# Reshaping a nanobody interface against a RidA family protein

The target is a RidA family protein from Pseudomonadota. Its binding site brings together a stretch of helix and loop near the N-terminus and a helical region further along the chain, presenting both hydrophobic side chains and arginines. The binder is a 118-residue nanobody, numbered sequentially and not by an antibody scheme. All structures and effects on binding here are computed, so they are plausible guesses and not measurements.

Target sequence: MARTALILGKPLEITVPFSLGVTSSGRLLHTAGITARDAEGEVVGEGDMRAQVAQCFANLADILEHAATSFDKVVKFTIFTTDIDRFNRDTRDIRFPYFSGRPAATLVEVRRLVDPRMLVEIEAIVCLD

Starting nanobody: QVQLVESGGGLVQAGGSLRLSCAASGSLDSLNVRGWYRQAPGKQRDFLAVINYKDETAYADSVKGRFTISRDNAKNTAYLQMNSLKVEDTAVYYCAAQEYGGMTFDYWGQGTQVTVSS

The predicted pose of the binder on its target:
């Protein structure tokens, strides 16, 4: 068994799209921190949290496709944002489909990312087997 | 802005049943979570039941098997069916709502009294 999302039976678990823990075995893909850069390295969607989140997941999708895996095999997302209220409130319809496997997740606000135009950065640990 | 209004409370004999309703109005996101809590005099507010937009549910151990939470999307209403009521179920019952993925229940009703007599 490569991946198991834990179910503890706590009410919190049905109010959120993530699992409190995920166990995994076998080979793992560790992505870089993925930002809203296009193929040429330009930040897209300046000032637009929804556009940047969509681009981050599109960039993640490219990586997962290359590695022959999928979002339902994500073990953990770690998400850094410069505006946690906008992220949390405004991107639910965009980001929740990528949580289909109920990965573990961490969401935190940071003062800034490497480029001040970047509003969000996402990294993932993904089961390959 | 979201408003929650409870109804269906009242006096019932032990062993009886009541159905509470919680109508939501305003701008509650369709991806939401509905919950029920209660507070007896001199006690802290206790969690009872929760249901999410996918109809997944969770219950406090003290009410599991006797209480059932449900919802009707068309009416934007959550329900709590309470069966086999006991005197210790006497309390003010509150409904609550939050957006799915939210950290806390943001919206609360004013409460409805349930009194179970022996």
């Amino acid at each position: 068994m490569a991946r198991t999302a834990l179910i503890l039976g706590k009410p919190l678990e049905i109010t959120v799209p993530f699992s409190l823990g995920v166990t995994s075995s076998g080979r793992l893909l560790h992505t870089a921190g993925i930002t809203a850069r296009d193929a040429e390295g330009e930040v897209v969607g300046e000032g637009d949290m929804r556009a940047q989140v969509a681009q981050c997941f599109a960039n993640l999708a490219d990586i997962l496709e290359h590695a022959a895996t999928s979002f339902d095999k994500v073990v953990k997302f770690t998400i850094f944002t410069t505006d946690i209220d906008r992220f949390n409130r405004d991107t639910r319809d965009i980001r929740f489909p990528y949580f289909s496997g109920r990965p573990a997740a961490t969401l935190v606000e940071v003062r800034r990312l490497v480029d001040p135009r970047m509003l969000v950065e996402i990294e993932a640990i993904v089961c390959l087997d | 802005q979201v408003q929650l209004v409870e109804s269906g409370g009242g006096l019932v004999q032990a062993g009886g049943s009541l159905r509470l309703s919680c109508a939501a109005s305003g701008s509650l996101d369709s991806l939401n979570v509905r919950g029920w809590y209660r507070q007896a005099p001199g006690k802290q507010r206790d969690f009872l039941a929760v249901i999410n937009y996918k109809d997944e549910t969770a219950y406090a151990d003290s009410v599991k098997g006797r209480f059932t939470i449900s919802r009707d999307n068309a009416k934007n209403t959550a329900y709590l069916q309470m069966n086999s009521l006991k005197v210790e179920d006497t309390a003010v019952y509150y409904c609550a709502a939050q957006e799915y993925g939210g950290m806390t229940f943001d919206y609360w009703g004013q409460g409805t009294q349930v009194t179970v007599s022996s």

In the starting model, the binder's CDR2 lies against target I14. In CDR3, Y100 spans target T15, V16, P17 and F96, while binder D29 and E99 form salt bridges with target R92. Each variant mutates the parent sequence, meaning the best binder up to that point.

## 1. N52F/G101I

N52F/G101I is predicted to strongly disfavor binding. In the parent, N52 in CDR2 hydrogen-bonds to the backbone of target I14, and G101 in CDR3 pairs backbone to backbone with target T15. Phenylalanine cannot make the first bond, and a branched side chain may obstruct the second. The variant has no reliable placement, so neither idea can be checked.

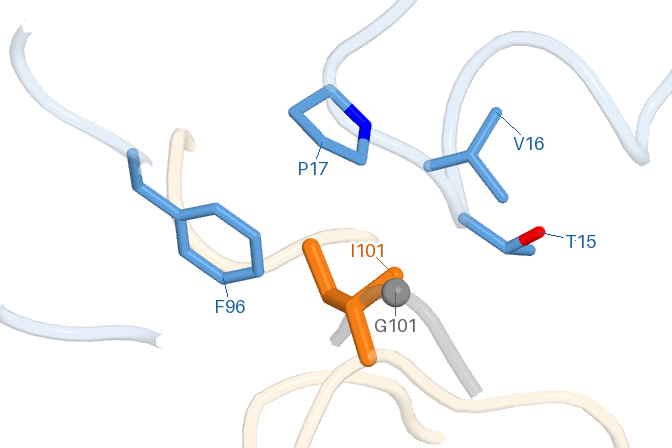
G101I laid onto the parent's pose near target T15, V16, P17 and F96, with the old side chain gray, the new one orange and target residues blue. Only one of the repeated predictions is pictured each time, with dashes for its possible hydrogen bonds; the description keeps to bonds found in a majority of the models.

## 2. I51F/N52H

Variant I51F/N52H behaves as a badly compromised binder in the model. Binder I51 only grazes target I14, but its neighbor N52 supplies the bond to that residue's backbone. Histidine can hydrogen-bond too, though with a different reach and geometry. The docking is again uncertain, and either mutation could be responsible.

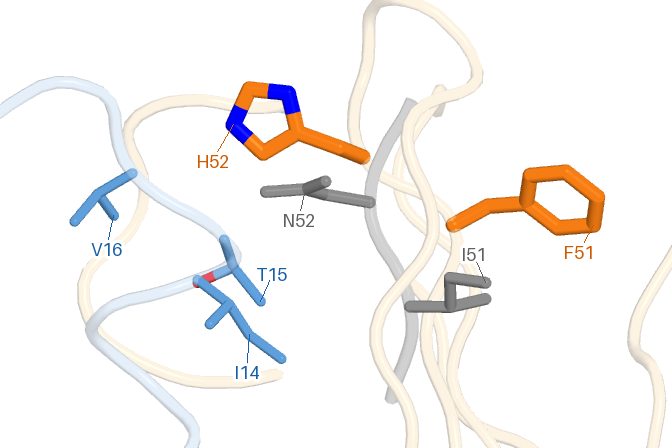
N52H and I51F beside target I14, T15 and V16.

## 3. D29E/G101K

Bearing D29E/G101K, the binder is expected to bind much less strongly. D29E lengthens the CDR1 acid that pairs with target R92. G101K puts a long, positive side chain at the backbone contact with target T15, close to an arginine-rich surface. Repulsion or crowding is plausible, but there is no trustworthy pose to inspect.

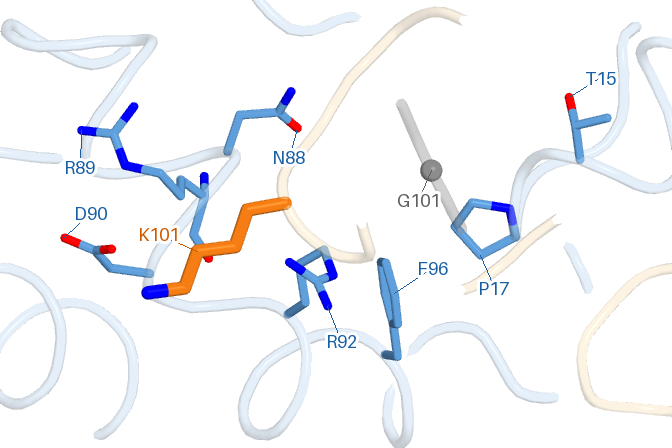
G101K laid onto the parent's pose, with target T15, N88, R89, R92 and F96.

## 4. Q98M/E99F

Under Q98M/E99F, predicted affinity goes up. At the start of CDR3, M98 settles against target T15, which the glutamine only brushed. Binder F99 gives up the salt bridge to target R92 but lies against both that arginine and target N88. Binder Y100 loses its hydrogen bond to target R102.

Better nonpolar contact may outweigh these polar losses, since exposed salt bridges often contribute little. The two mutations cannot be credited separately, and both enter the parent sequence.

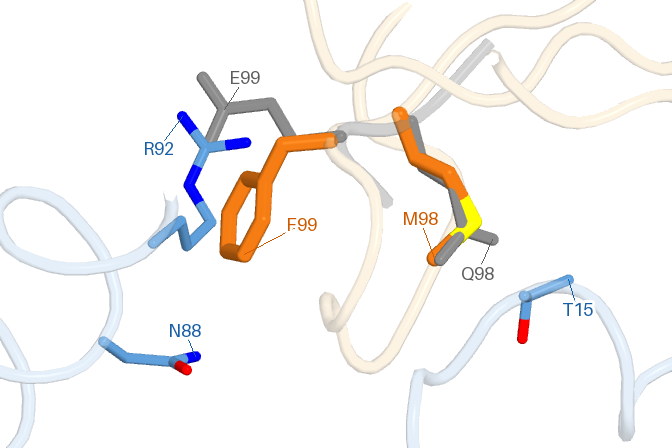
E99F and Q98M with target T15, N88 and R92.

## 5. A58E/Y100I

A58E/Y100I disfavors binding by a wide margin in the prediction. Binder Y100 covers target T15, V16, P17 and F96 and hydrogen-bonds to the V16 backbone; isoleucine keeps only the F96 contact. In CDR2, E58 still meets target P11 and I14, but now brings a charge to that hydrophobic patch. Either change could be costly.

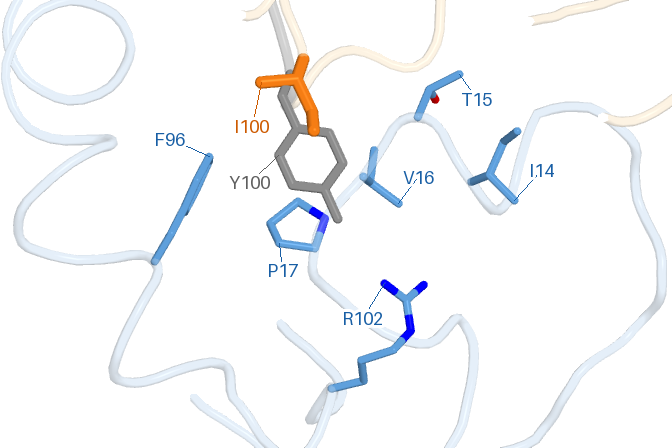
Y100I with target T15, V16, P17 and F96.

## 6. N52W/E56I

Variant N52W/E56I is modelled as a much poorer binder. E56 in CDR2 is only marginally in contact with target I14, while tryptophan is far bulkier than the N52 it replaces. No dependable pose emerges. This has now happened with each of three rings at binder position 52, suggesting that the compact asparagine matters, although each ring came with another mutation.

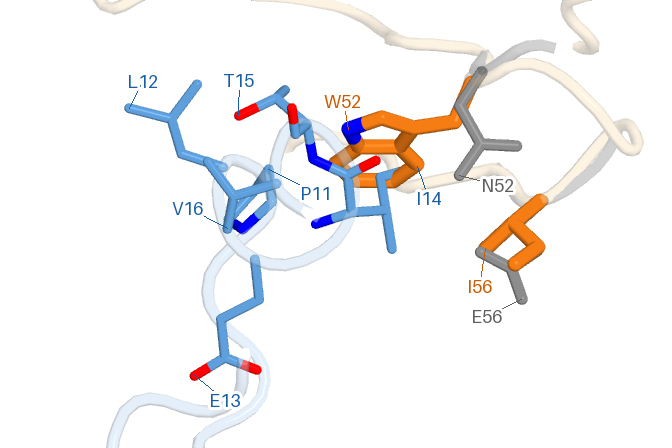
N52W and E56I laid onto the parent's pose along target P11 through V16.

## 7. Y100A/G102S

With Y100A/G102S, the binder is predicted to bind more strongly. A100 retains only the tyrosine's contact with target F96, but S102 makes a backbone hydrogen bond to target T15, which the glycine scarcely reached. CDR2 also gains contacts: V50 with target L12, N52 with target I14, and Y53 with target F96.

Removing the large ring may let the loops settle differently. Isoleucine at 100 lost the same tyrosine contacts, so their loss alone probably does not explain variant 5. Both mutations are carried forward.

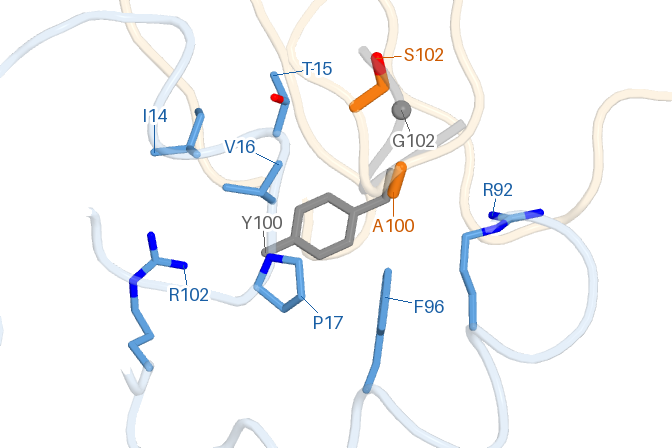
Y100A and G102S with target T15, V16, P17 and F96.

## 8. F105W

Under F105W, computed affinity goes down. Binder F105, late in CDR3, rests against target L12, whereas the larger tryptophan hardly reaches it. Binder F47 picks up that leucine, but S102 loses its bond to target T15 and M103 leaves target V16. The indole seems to fit poorly and disturb the neighboring loop.

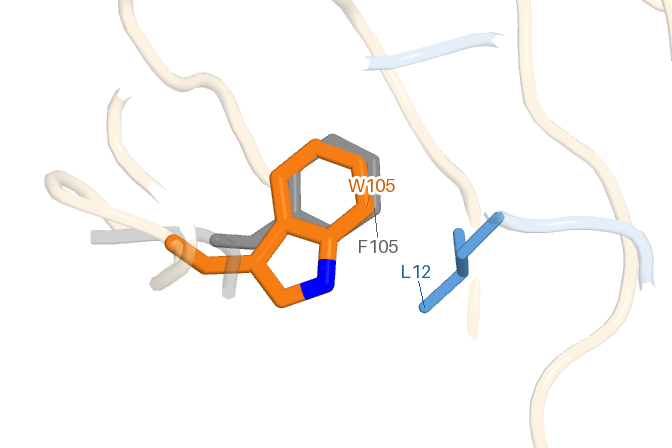
F105W beside target L12.

## 9. D29N/V50I

D29N/V50I is expected to weigh heavily against binding. Neutralizing binder D29 removes its salt bridge and leaves only a faint contact with target R92. In CDR2, I50 touches target L12 and I14 just as valine did, though binder F105 loses L12. The missing charge pair is the more obvious suspect, but extra bulk at 50 may contribute.

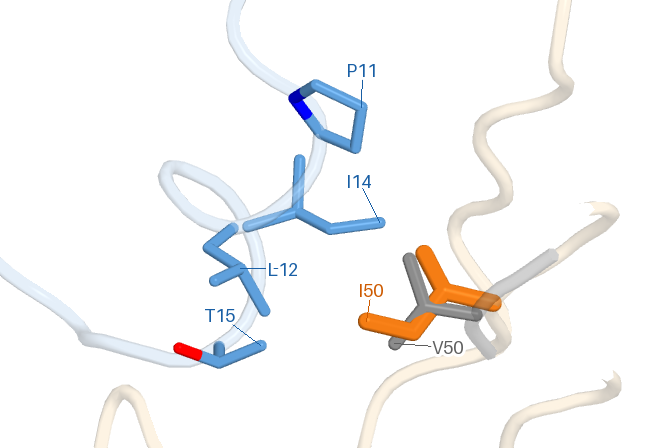
V50I with target P11, L12, I14 and T15.

## 10. G101I

Variant G101I behaves as a weaker binder in the model. The isoleucine reaches target N88, but the backbone pairing of binder 101 with target T15 disappears, as does the bond from binder S102 to T15. New contacts elsewhere do not compensate. Because the mutation stands alone, it suggests that this turn of CDR3 depends on glycine's small size or backbone freedom.

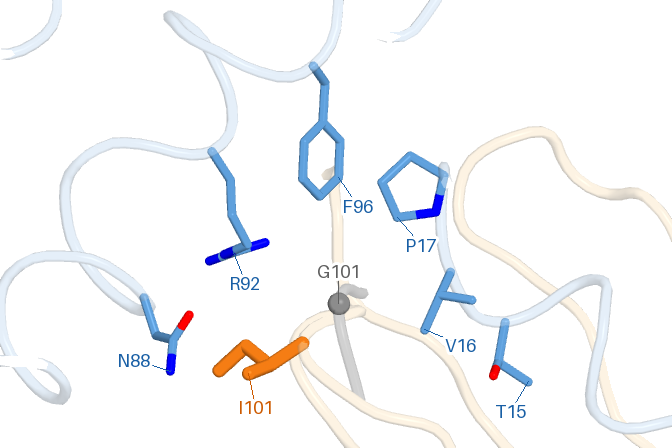
G101I with target T15, N88, R92 and F96.

## 11. M103F

Bearing M103F, the binder is predicted to hold the target more tightly. The methionine touches target V16. With phenylalanine the pose shifts, and the ring nestles among target P17, F18, F99, A105 and L107, with a backbone hydrogen bond to target N88. Binder G101 now bonds through its backbone to target R95, and binder V50 gains target T15, while L31 in CDR1 releases target R92 and D93.

A rigid aromatic ring appears well suited to this hydrophobic pocket, and burying it probably repays the CDR1 losses. M103F joins the parent sequence.

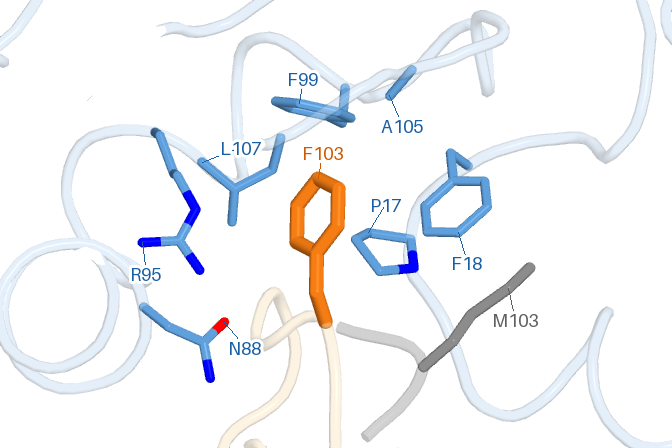
M103F with the old binder laid onto the new pose, among target P17, F18, F99, A105 and L107.

## 12. F99E/F105Y

Under F99E/F105Y, predicted affinity holds about steady. Binder E99 restores the salt bridge to target R92, but Y105 largely loses the phenylalanine's contact with target T15, and binder D106 loses its salt bridge to target R89. Gains and losses may cancel, so the aromatic at binder 99 need not be essential. The parent is retained.

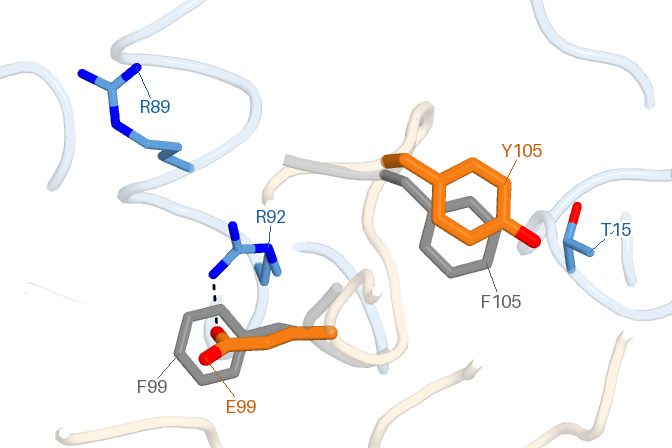
F99E and F105Y with target T15, R89 and R92.

## 13. F99E/S102Y

F99E/S102Y is computed to disfavor binding. Binder E99 again pairs with target R92. Y102 replaces a lightly engaged serine, hydrogen-bonds to target N88 and makes a backbone bond to target T15. However, the pose shifts, and binder V50, A58 and G101 lose target T15, I14 and R95, respectively. Since F99E was tolerated in variant 12, the bulky tyrosine is the likelier cause.

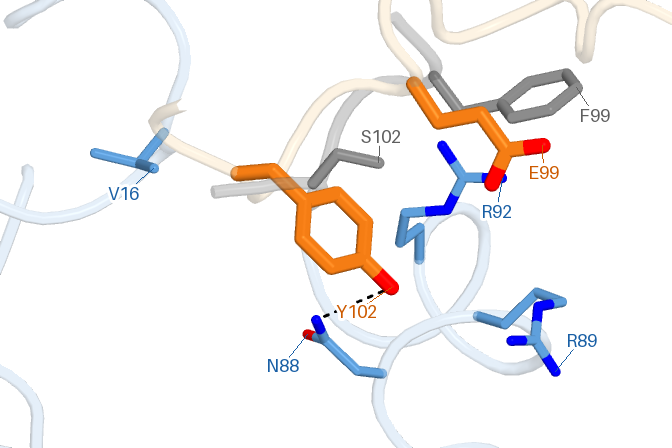
S102Y and F99E with the old binder laid onto the new pose, near target V16, N88, R89 and R92.

## 14. G101S/F103L

Variant G101S/F103L comes out as a compromised binder in the prediction. L103 only skims target V16 and F18, leaving the pocket that phenylalanine filled. S101 trades the backbone bond to target R95 for one to target N88 and touches target F96. Binder L31 returns to target R92 and D93, but this apparently cannot make up for the vacated pocket, the altered turn, or both.

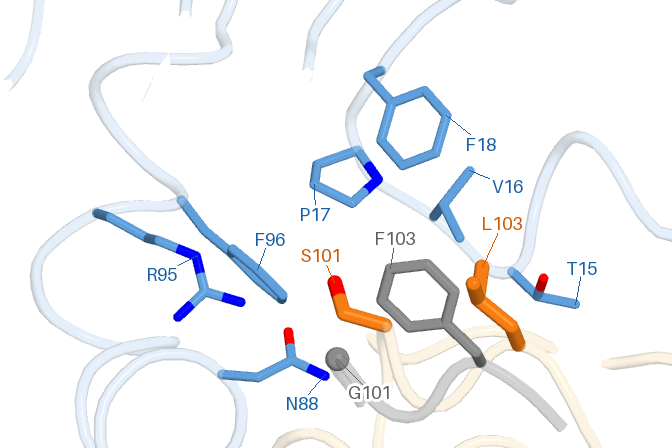
F103L and G101S with the old binder laid onto the new pose, near target V16, F18, N88, R95 and F96.

## 15. A100I/G101Y

With A100I/G101Y, the binder is expected to bind far less strongly. Y101 keeps the backbone bond to target R95 and gains target P17, R92 and F96. Yet binder I100 and Y53 both lose target F96, binder F105 leaves target T15, and binder D106 loses its bond to target N88. Two larger side chains may crowd the turn, though the contacts do not fully explain so large a drop.

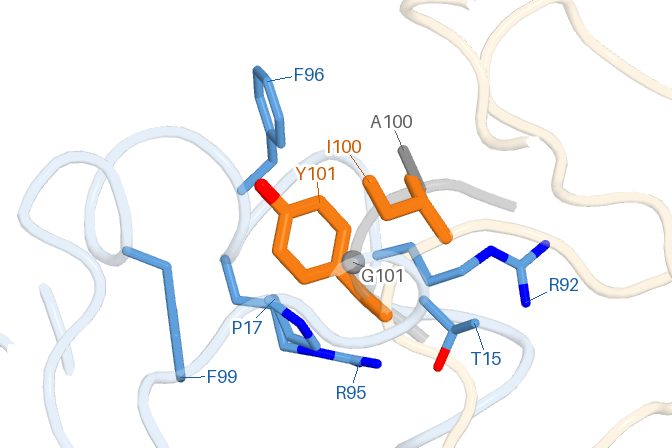
G101Y and A100I with target P17, R92, R95 and F96.

## 16. S102T/F103V

Under S102T/F103V, modelled affinity falls. Binder T102 remains peripheral, and V103 makes no consistent contact with the target. The pose shifts, undoing the binder's V50, A58 and G101 contacts that arrived with M103F. Valine is presumably too short for the pocket, although the added branching at 102 could also matter.

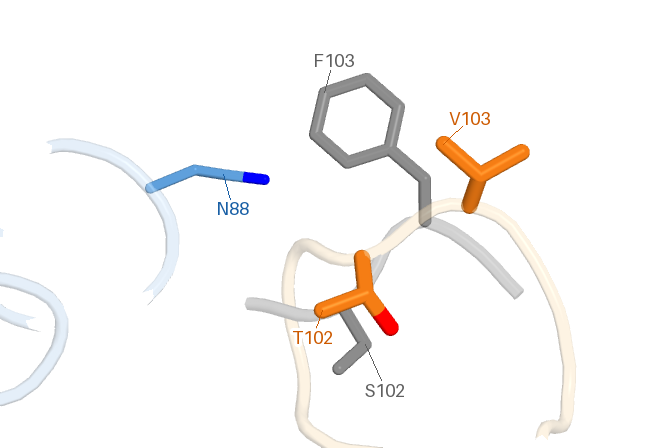
F103V and S102T with the old binder laid onto the new pose, near target N88.

## 17. A100Y/F103M

A100Y/F103M is predicted to work against binding. Both mutations restore starting residues. Binder Y100 recovers its spread over target T15, V16, P17 and F96 and its bond to the V16 backbone, but M103 only brushes target L12, V16 and F18. The pose shifts, and binder N52 and Y53 lose their close fit against target I14 and F96. The tyrosine's surface contacts seem a poor exchange for a buried phenylalanine.

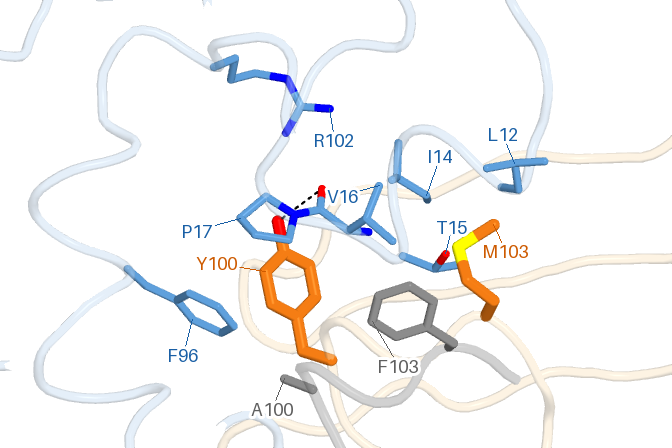
F103M and A100Y with the old binder laid onto the new pose, near target T15, V16, P17 and F96.

## What the target wants from a binder

The best design is variant 11, carrying Q98M/E99F/Y100A/G102S/M103F, all in CDR3. It is predicted to bind far better than the starting nanobody, and its interface is modelled with confidence.

Final nanobody: QVQLVESGGGLVQAGGSLRLSCAASGSLDSLNVRGWYRQAPGKQRDFLAVINYKDETAYADSVKGRFTISRDNAKNTAYLQMNSLKVEDTAVYYCAAMFAGSFTFDYWGQGTQVTVSS

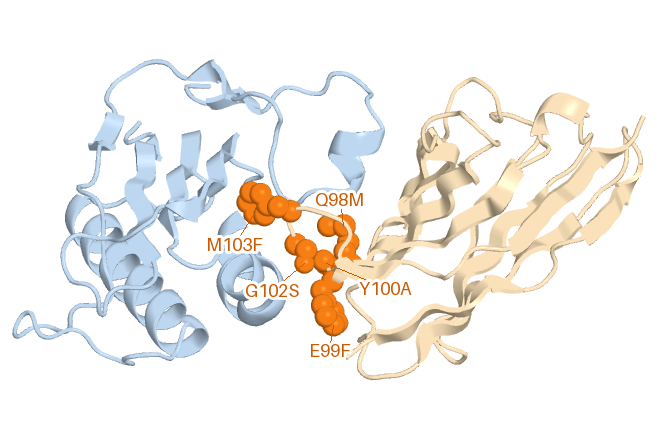
The final complex, with the target pale blue, the binder pale orange and side chains that differ from the start as orange spheres.

The clearest preference in the predictions is for phenylalanine at binder 103, seated among target P17, F18, F99, A105 and L107. Methionine, leucine and valine do not fill that pocket. The predictions also favor small residues just before it, A100, G101 and S102, which probably let the loop deliver the ring.

Around this anchor, the favored binder covers target P11, I14 and T15 with nonpolar side chains: V33, F47, V50, A58, M98 and F105. Its N52 bonds to the target I14 backbone, and its Y53 and A100 meet target F96. Binder D29 and D106 pair with target R92 and R89, while binder 99 seems to tolerate either phenylalanine or glutamate against R92.

The predictions argue against isoleucine at binder 101 and tryptophan at 105, each tested alone. On the weaker evidence of paired mutations, they also discourage other replacements of G101, bulk at 100 or 102, rings at 52, a charge at 58 and loss of the acid at 29.